# A helical minibinder for a bacterial sulfur carrier protein

How do you cover an oily patch on a protein when charged and polar groups lie all around it? Burying the hydrophobic side chains is favorable, but any polar group that loses its water along the way needs a new partner. That is the problem posed by our target, the bacterial molybdopterin synthase sulfur carrier subunit, at a site built mostly from strands and loops.

Here is the target: MQVNIKLFGVLRQYLPAGSGFNSCQLTTTEHPLLNEVLAMLPIPDDKAYLVILNDEKINRQEYASTQIKENDEVVLLPPIKGG

And here is the starting design, a minibinder of 67 residues: NAAERLRSARRLLRAFIILIGMASVMTDEQVALAREIYEVLLQSDSSYVRERAEYQFEEVKRRRAAQ

This is the structural model for those sequences.
Amino acid sequence: MQVNIKLFGVLRQYLPAGSGFNSCQLTTTEHPLLNEVLAMLPIPDDKAYLVILNDEKINRQEYASTQIKENDEVVLLPPIKGG
Amino acid sequence: NAAERLRSARRLLRAFIILIGMASVMTDEQVALAREIYEVLLQSDSSYVRERAEYQFEEVKRRRAAQ
């Protein structure tokens, strides 16, 4: 199945070769979990980021219980801190 | 196709609103990130998306100026 990924800011360095300016499509198995989709990107384990699935922010503790559906869009953003 | 582009643009607009709402302070880095997303949204074929993006980015500029 196809999953749409958008990366912004410093995270754009982790886009696969041949990607658009801030986007790519990943070809996955059926019924992947969000943590499995994120693992397809070469983002270091200690790199922090925020995930917005479609129009909802997903917390890290939910990644392994969030199922990705066909044509879902995953937006990754650098972390936001107050001050 | 046009429906997919619109759906993607609406989703990115929502992500933009979430980003702005999460920031308690607009640092230079956060303004630059917001500008990057805003510029993608301005490419939308939808006047609704472009107008909402402009409204949200004006809020970013207003908050930055107020700090």

Every structure and effect here is computed, with no measurement behind it: each outcome comes from comparing how favorably predicted interfaces are rated. Each variant is made from, and compared with, the best design so far, which we call the template.

At the start, the binder's first helix lies across target Ile52 and its neighbors, the second covers target Phe8, and the loop between them meets the target's C-terminal tail.

## The polar contacts of the first two helices

We begin in the binder's second helix, with glutamate 36 to tyrosine. The modelled interaction gets much weaker. In the template, Glu36 rests against target Phe8 and forms a hydrogen bond with the backbone of target Gly9. With tyrosine there, the binder cannot be placed reliably, so we have no new contacts to inspect. A plausible reading is that a bulky ring cannot reproduce the way a carboxylate meets that backbone.

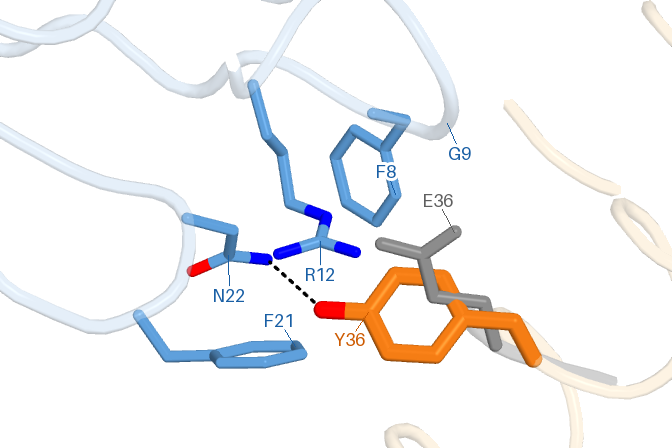
Binder glutamate 36 to tyrosine, with the old side chain in gray, the new one in orange, and target Phe8, Gly9, Arg12, Phe21 and Asn22 in blue. Dashes in these pictures mark polar contacts in a single prediction; some don't hold up in repeat predictions, and the text doesn't count them.

The next variant combines arginine 11 to leucine, in the first helix, with glutamate 36 to asparagine. Predicted affinity falls sharply. Binder Arg11 normally lies along target Asn54, hydrogen bonding to it and to the backbone of target Asn71. Leucine's side chain cannot make such bonds, and asparagine is shorter than glutamate and uncharged. Again no dependable arrangement emerges, and either edit could be responsible.

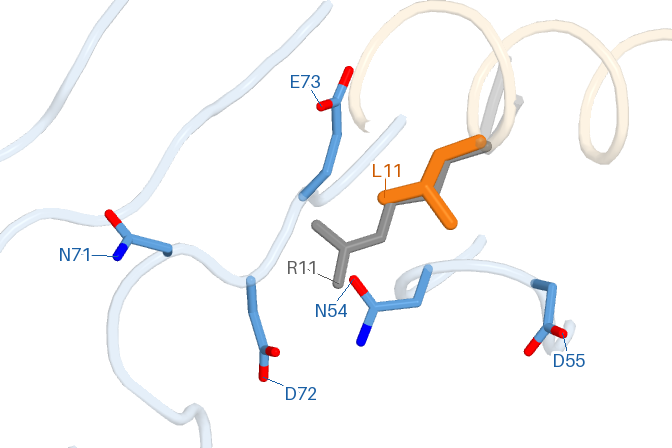
Binder arginine 11 to leucine, with target Asn54, Asp55, Asn71, Asp72 and Glu73.

Now take arginine 14 to methionine, also in the first helix, together with glutamate 36 to tyrosine. This comes out far behind in the prediction. Binder Arg14 sits against target Asp55 in the template, but the variant's placement is too uncertain to show what methionine does. Since the tyrosine causes a large setback alone, we learn little about position 14.

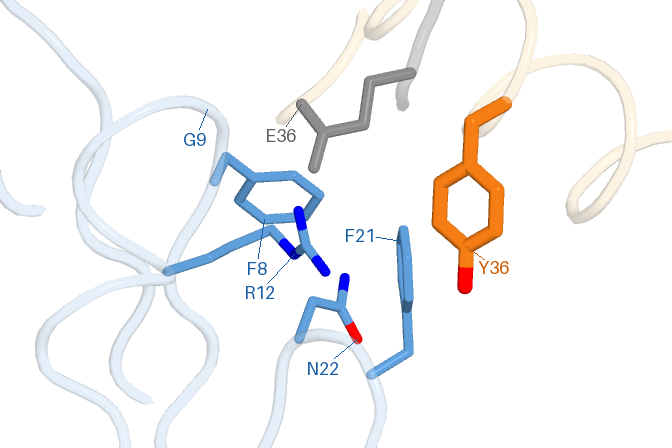
Binder glutamate 36 to tyrosine in this variant, beside target Phe8, Gly9, Arg12, Phe21 and Asn22.

## The hydrophobic face, its edges and the loop

Further along the first helix, we change isoleucine 18 to valine. Predicted affinity is much lower. Binder Ile18 leans on target Ile52, and with valine the complex has no trustworthy geometry. Valine keeps the branching and is only one carbon smaller, which suggests that reach matters at this hydrophobic contact.

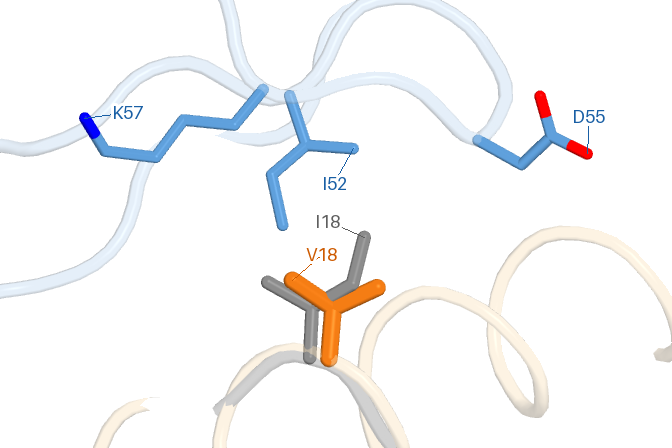
Binder isoleucine 18 to valine, with target Ile52, Asp55 and Lys57.

Next come serine 24 to lysine, in the loop, and glutamate 59 to arginine, in the third helix. Predicted affinity is essentially unchanged. Serine's hydrogen bond to the backbone of target Gly83 gives way to lysine lying against target Gly82, while binder position 59 has no lasting contact in either form. The bond to the tail appears dispensable.

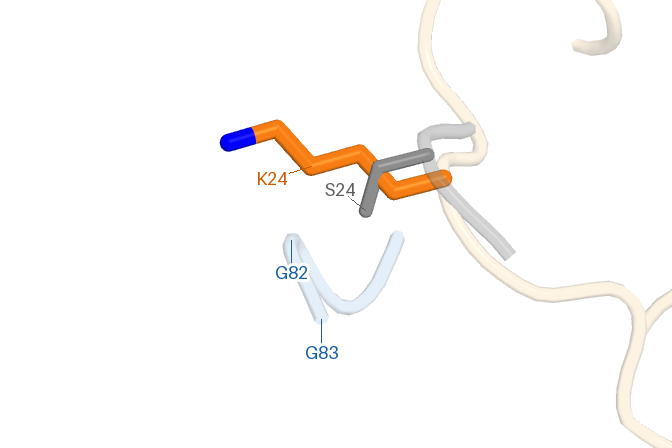
Binder serine 24 to lysine, near target Gly82 and Gly83.

What about arginine 11 to asparagine, paired with valine 40 to tyrosine in the second helix? The pair is predicted to diminish binding greatly. Binder Asn11 still touches target Asn54, but arginine's hydrogen bonds are gone, as is the contact between binder Ile18 and target Ile52. Meanwhile, where Val40 only grazes target Phe8 and Asn22, tyrosine presses against both and against target Lys6. We cannot separate the edits, but added contact in one place clearly need not make up for losses elsewhere.

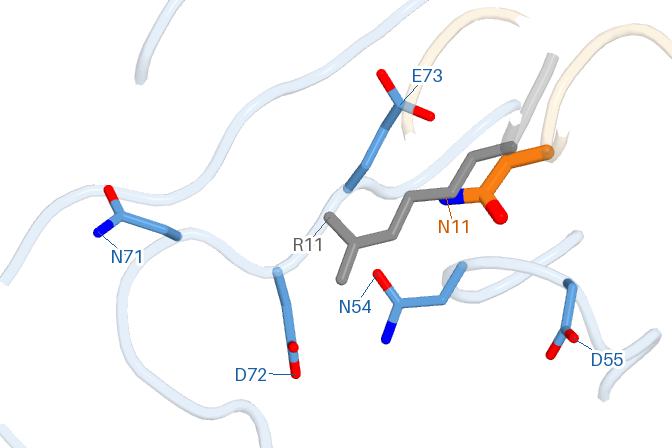
Binder arginine 11 to asparagine, with target Asn54, Asp55, Asn71, Asp72 and Glu73.

Back in the loop, we try valine 25 to leucine. The modelled interaction holds about level. Valine touches target Gly83, whereas leucine finds no regular partner. A terminal glycine tends to be mobile and offers little surface, which may be why this contact is so cheap to lose.

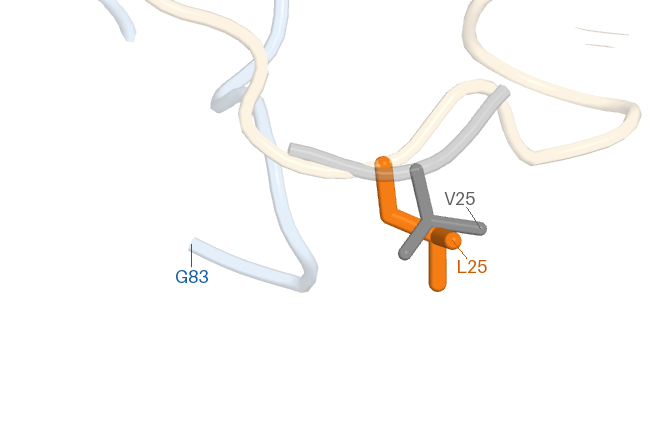
Binder valine 25 to leucine, beside target Gly83.

In the first helix, alanine 15 to valine now comes with methionine 22 to leucine. The modelled interaction gets weaker. Binder Val15 keeps alanine's contact with target Ile52 and adds target Val75. But where the long, flexible Met22 spans target Leu50, Lys57 and Ile80, leucine reaches only Ile80.

The effects spread along the helix. Binder Arg14 gains a salt bridge to target Asp55, while binder Arg11 loses its hydrogen bond to target Asn54 and binder Leu19 leaves target Leu77. Extra bulk at 15, shorter reach at 22, or both may change how the helix sits. Our template is still the starting design.

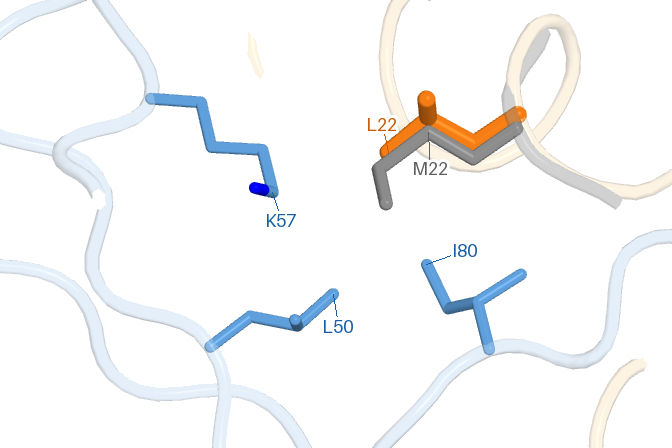
Binder methionine 22 to leucine, with target Leu50, Lys57 and Ile80.

We return to the loop for serine 24 to tyrosine. The prediction is roughly a tie. The hydrogen bond to the backbone of target Gly83 disappears, and the ring makes no consistent contact in its place. This single edit supports the idea that the bond contributes little.

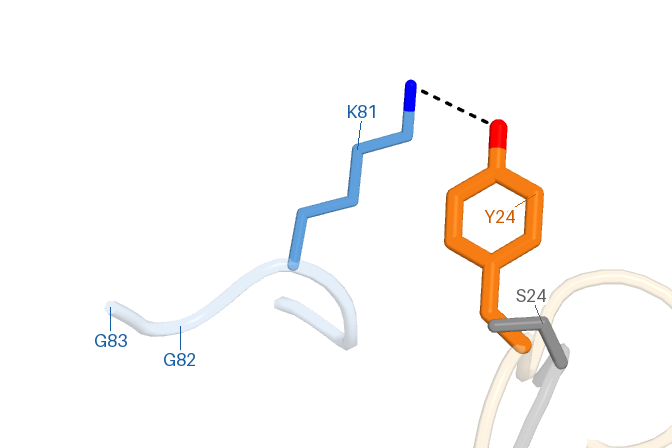
Binder serine 24 to tyrosine, near target Lys81, Gly82 and Gly83.

## Along the second helix

Here the edit is valine 40 to glutamate. Predicted affinity rises. In place of valine's glancing contact with target Phe8 and Asn22, glutamate forms a salt bridge with target Lys6 and a hydrogen bond with Asn22. The carboxylate seems well matched to this polar rim, where an amine and an amide are both within reach. The earlier tyrosine touches these same residues without forming such bonds, although its companion edit clouds the comparison. We carry Glu40 forward in a new template.

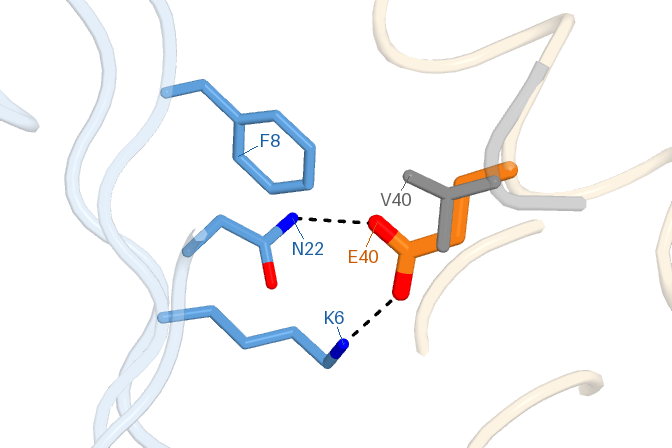
Binder valine 40 to glutamate, with target Lys6, Phe8 and Asn22.

On that template we make serine 24 to lysine in the loop and glutamine 30 to phenylalanine in the second helix. This variant comes out ahead in the prediction. Beforehand, binder Ser24 bonds to the target backbone, now at Gly82, and binder Gln30 bonds to the backbone of target Lys81. Afterward, Lys24 has no persistent contact, Phe30 rests on target Ile80, and binder Arg11 gains a salt bridge to target Glu73.

Covering a hydrophobic side chain may be worth more than hydrogen bonds to a tail that water can also satisfy. Lysine's earlier appearance in a neutral variant fits that reading, but phenylalanine is never tested alone. Both edits join the template.

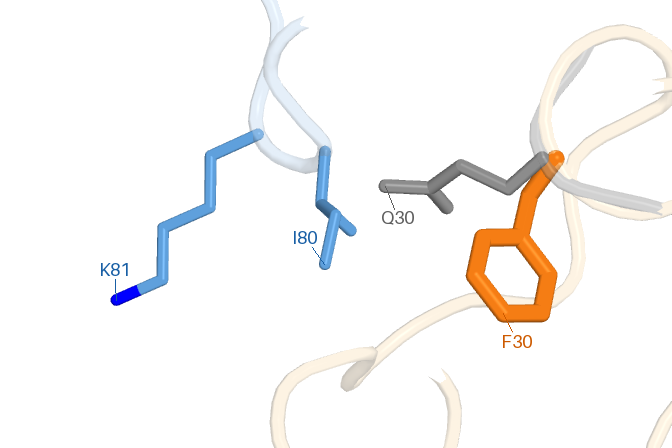
Binder glutamine 30 to phenylalanine, beside target Ile80 and Lys81.

## Around target Asp55, and the binder's outer surface

Now we change isoleucine 18 to leucine in the first helix. Predicted affinity hardly moves, and the template keeps isoleucine. At this stage, binder Ile18 only brushes target Ile52 and Asp55. Leucine does likewise and also skims target Lys57, while binder Arg14 gains a salt bridge to Asp55 without evident benefit. Leucine preserves isoleucine's size, which may explain why it is tolerated where valine is not, though the two are tested on different templates.

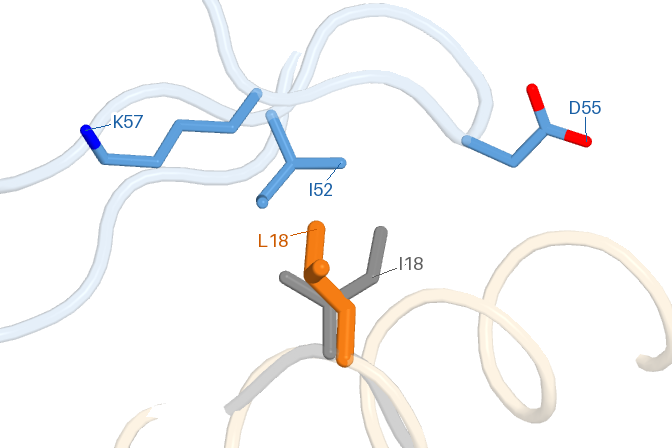
Binder isoleucine 18 to leucine, with target Ile52, Asp55 and Lys57.

The next edit is alanine 32 to glutamate, in the second helix. The modelled interaction is about as strong as before. Neither side chain engages the target consistently, so the added charge presumably faces water, unlike the glutamate at binder position 40. Alanine stays.

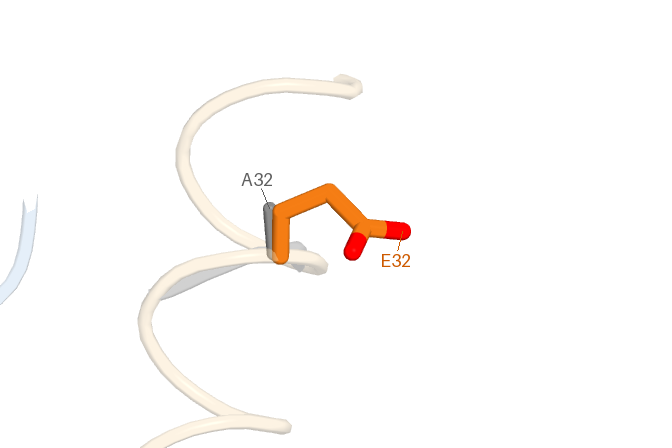
Binder alanine 32 to glutamate, with no target residue near enough to draw.

Then isoleucine 18 to leucine returns, with lysine 61 to leucine in the third helix. The variant draws level with the template in the prediction. Binder Leu18 again makes faint contact with target Ile52, Asp55 and Lys57, and the salt bridge from binder Arg14 to Asp55 reappears. Position 61 has no stable target partner before or after. Once more a new salt bridge brings no net gain, and neither edit is kept.

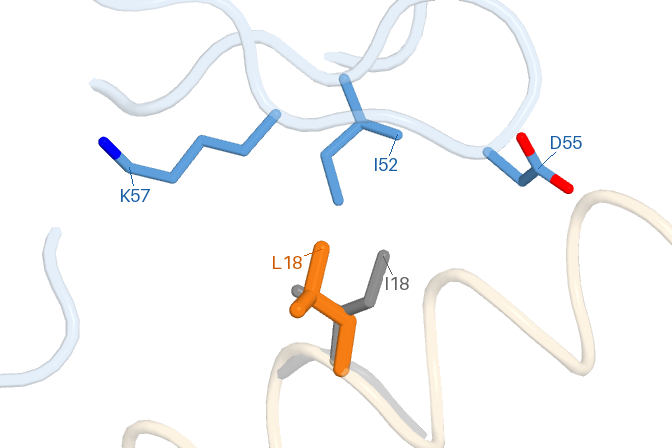
Binder isoleucine 18 to leucine in this variant, near target Ile52, Asp55 and Lys57.

Consider arginine 14 to lysine with phenylalanine 16 to leucine, both in the first helix. Together they are predicted to boost binding. Lysine lies against target Asp55 as arginine does, keeping a positive charge near the acid, and neither residue at binder position 16 holds a contact with the target. The contacts do not explain the gain, and we cannot assign it to either edit. Both pass into the template.

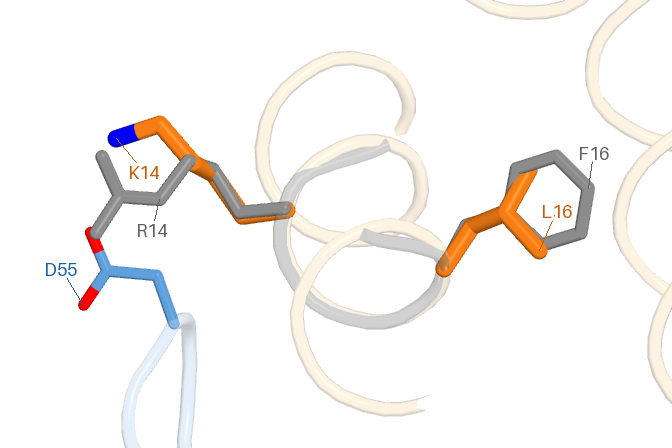
Binder arginine 14 to lysine and phenylalanine 16 to leucine, with target Asp55.

In the third helix, we make tyrosine 48 to arginine and glutamine 56 to histidine. Predicted affinity stays about where it is. Neither position has a sustained contact with the target, before or after, which probably accounts for the indifference. The template stands.

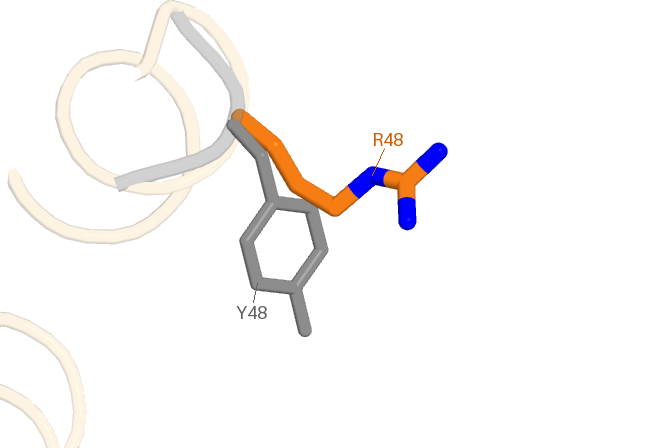
Binder tyrosine 48 to arginine, with no target residue close enough to show.

## The whole interface

The best design overall carries valine 40 to glutamate, serine 24 to lysine, glutamine 30 to phenylalanine, arginine 14 to lysine and phenylalanine 16 to leucine. Its predicted affinity is far higher than that of the start, and its interface is modelled with confidence.

Here is its sequence: NAAERLRSARRLLKALIILIGMAKVMTDEFVALAREIYEELLQSDSSYVRERAEYQFEEVKRRRAAQ

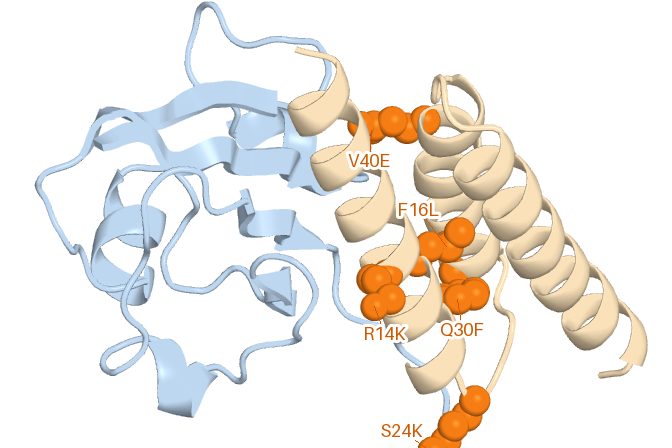
The final complex, with the target in pale blue, the binder in pale orange, and side chains that differ from the start as orange spheres.

So what does this target want from a binder? The predictions favor a hydrophobic center. Binder Leu12, Leu33 and Ile37 gather around target Phe8, while binder Ala15 and Ile18 cover target Ile52. Binder Leu19, Met22 and Phe30 meet target Ile80, with the methionine also reaching target Leu50 and Lys57.

Around that center, they favor polar side chains with specific partners. Arginine at binder position 11 engages target Asn54, Asn71 and Glu73, and binder Ser8 also bonds to Glu73. Glutamate at 36 meets the backbone of target Gly9 and, in the final design, target Arg12. Glutamate at 40 pairs with target Lys6 and Asn22, and lysine at 14 sits beside target Asp55.

The predictions argue against tyrosine at binder position 36 and valine at 18. With less certainty, because those edits come in pairs, they also disfavor shortening Arg11 or Glu36, and combining valine at 15 with leucine at 22. They give little reason to preserve loop contacts with the target's terminal glycines, or to edit the third helix. What they favor most is covering the hydrophobic patch and meeting its rim with side chains of suitable length and charge.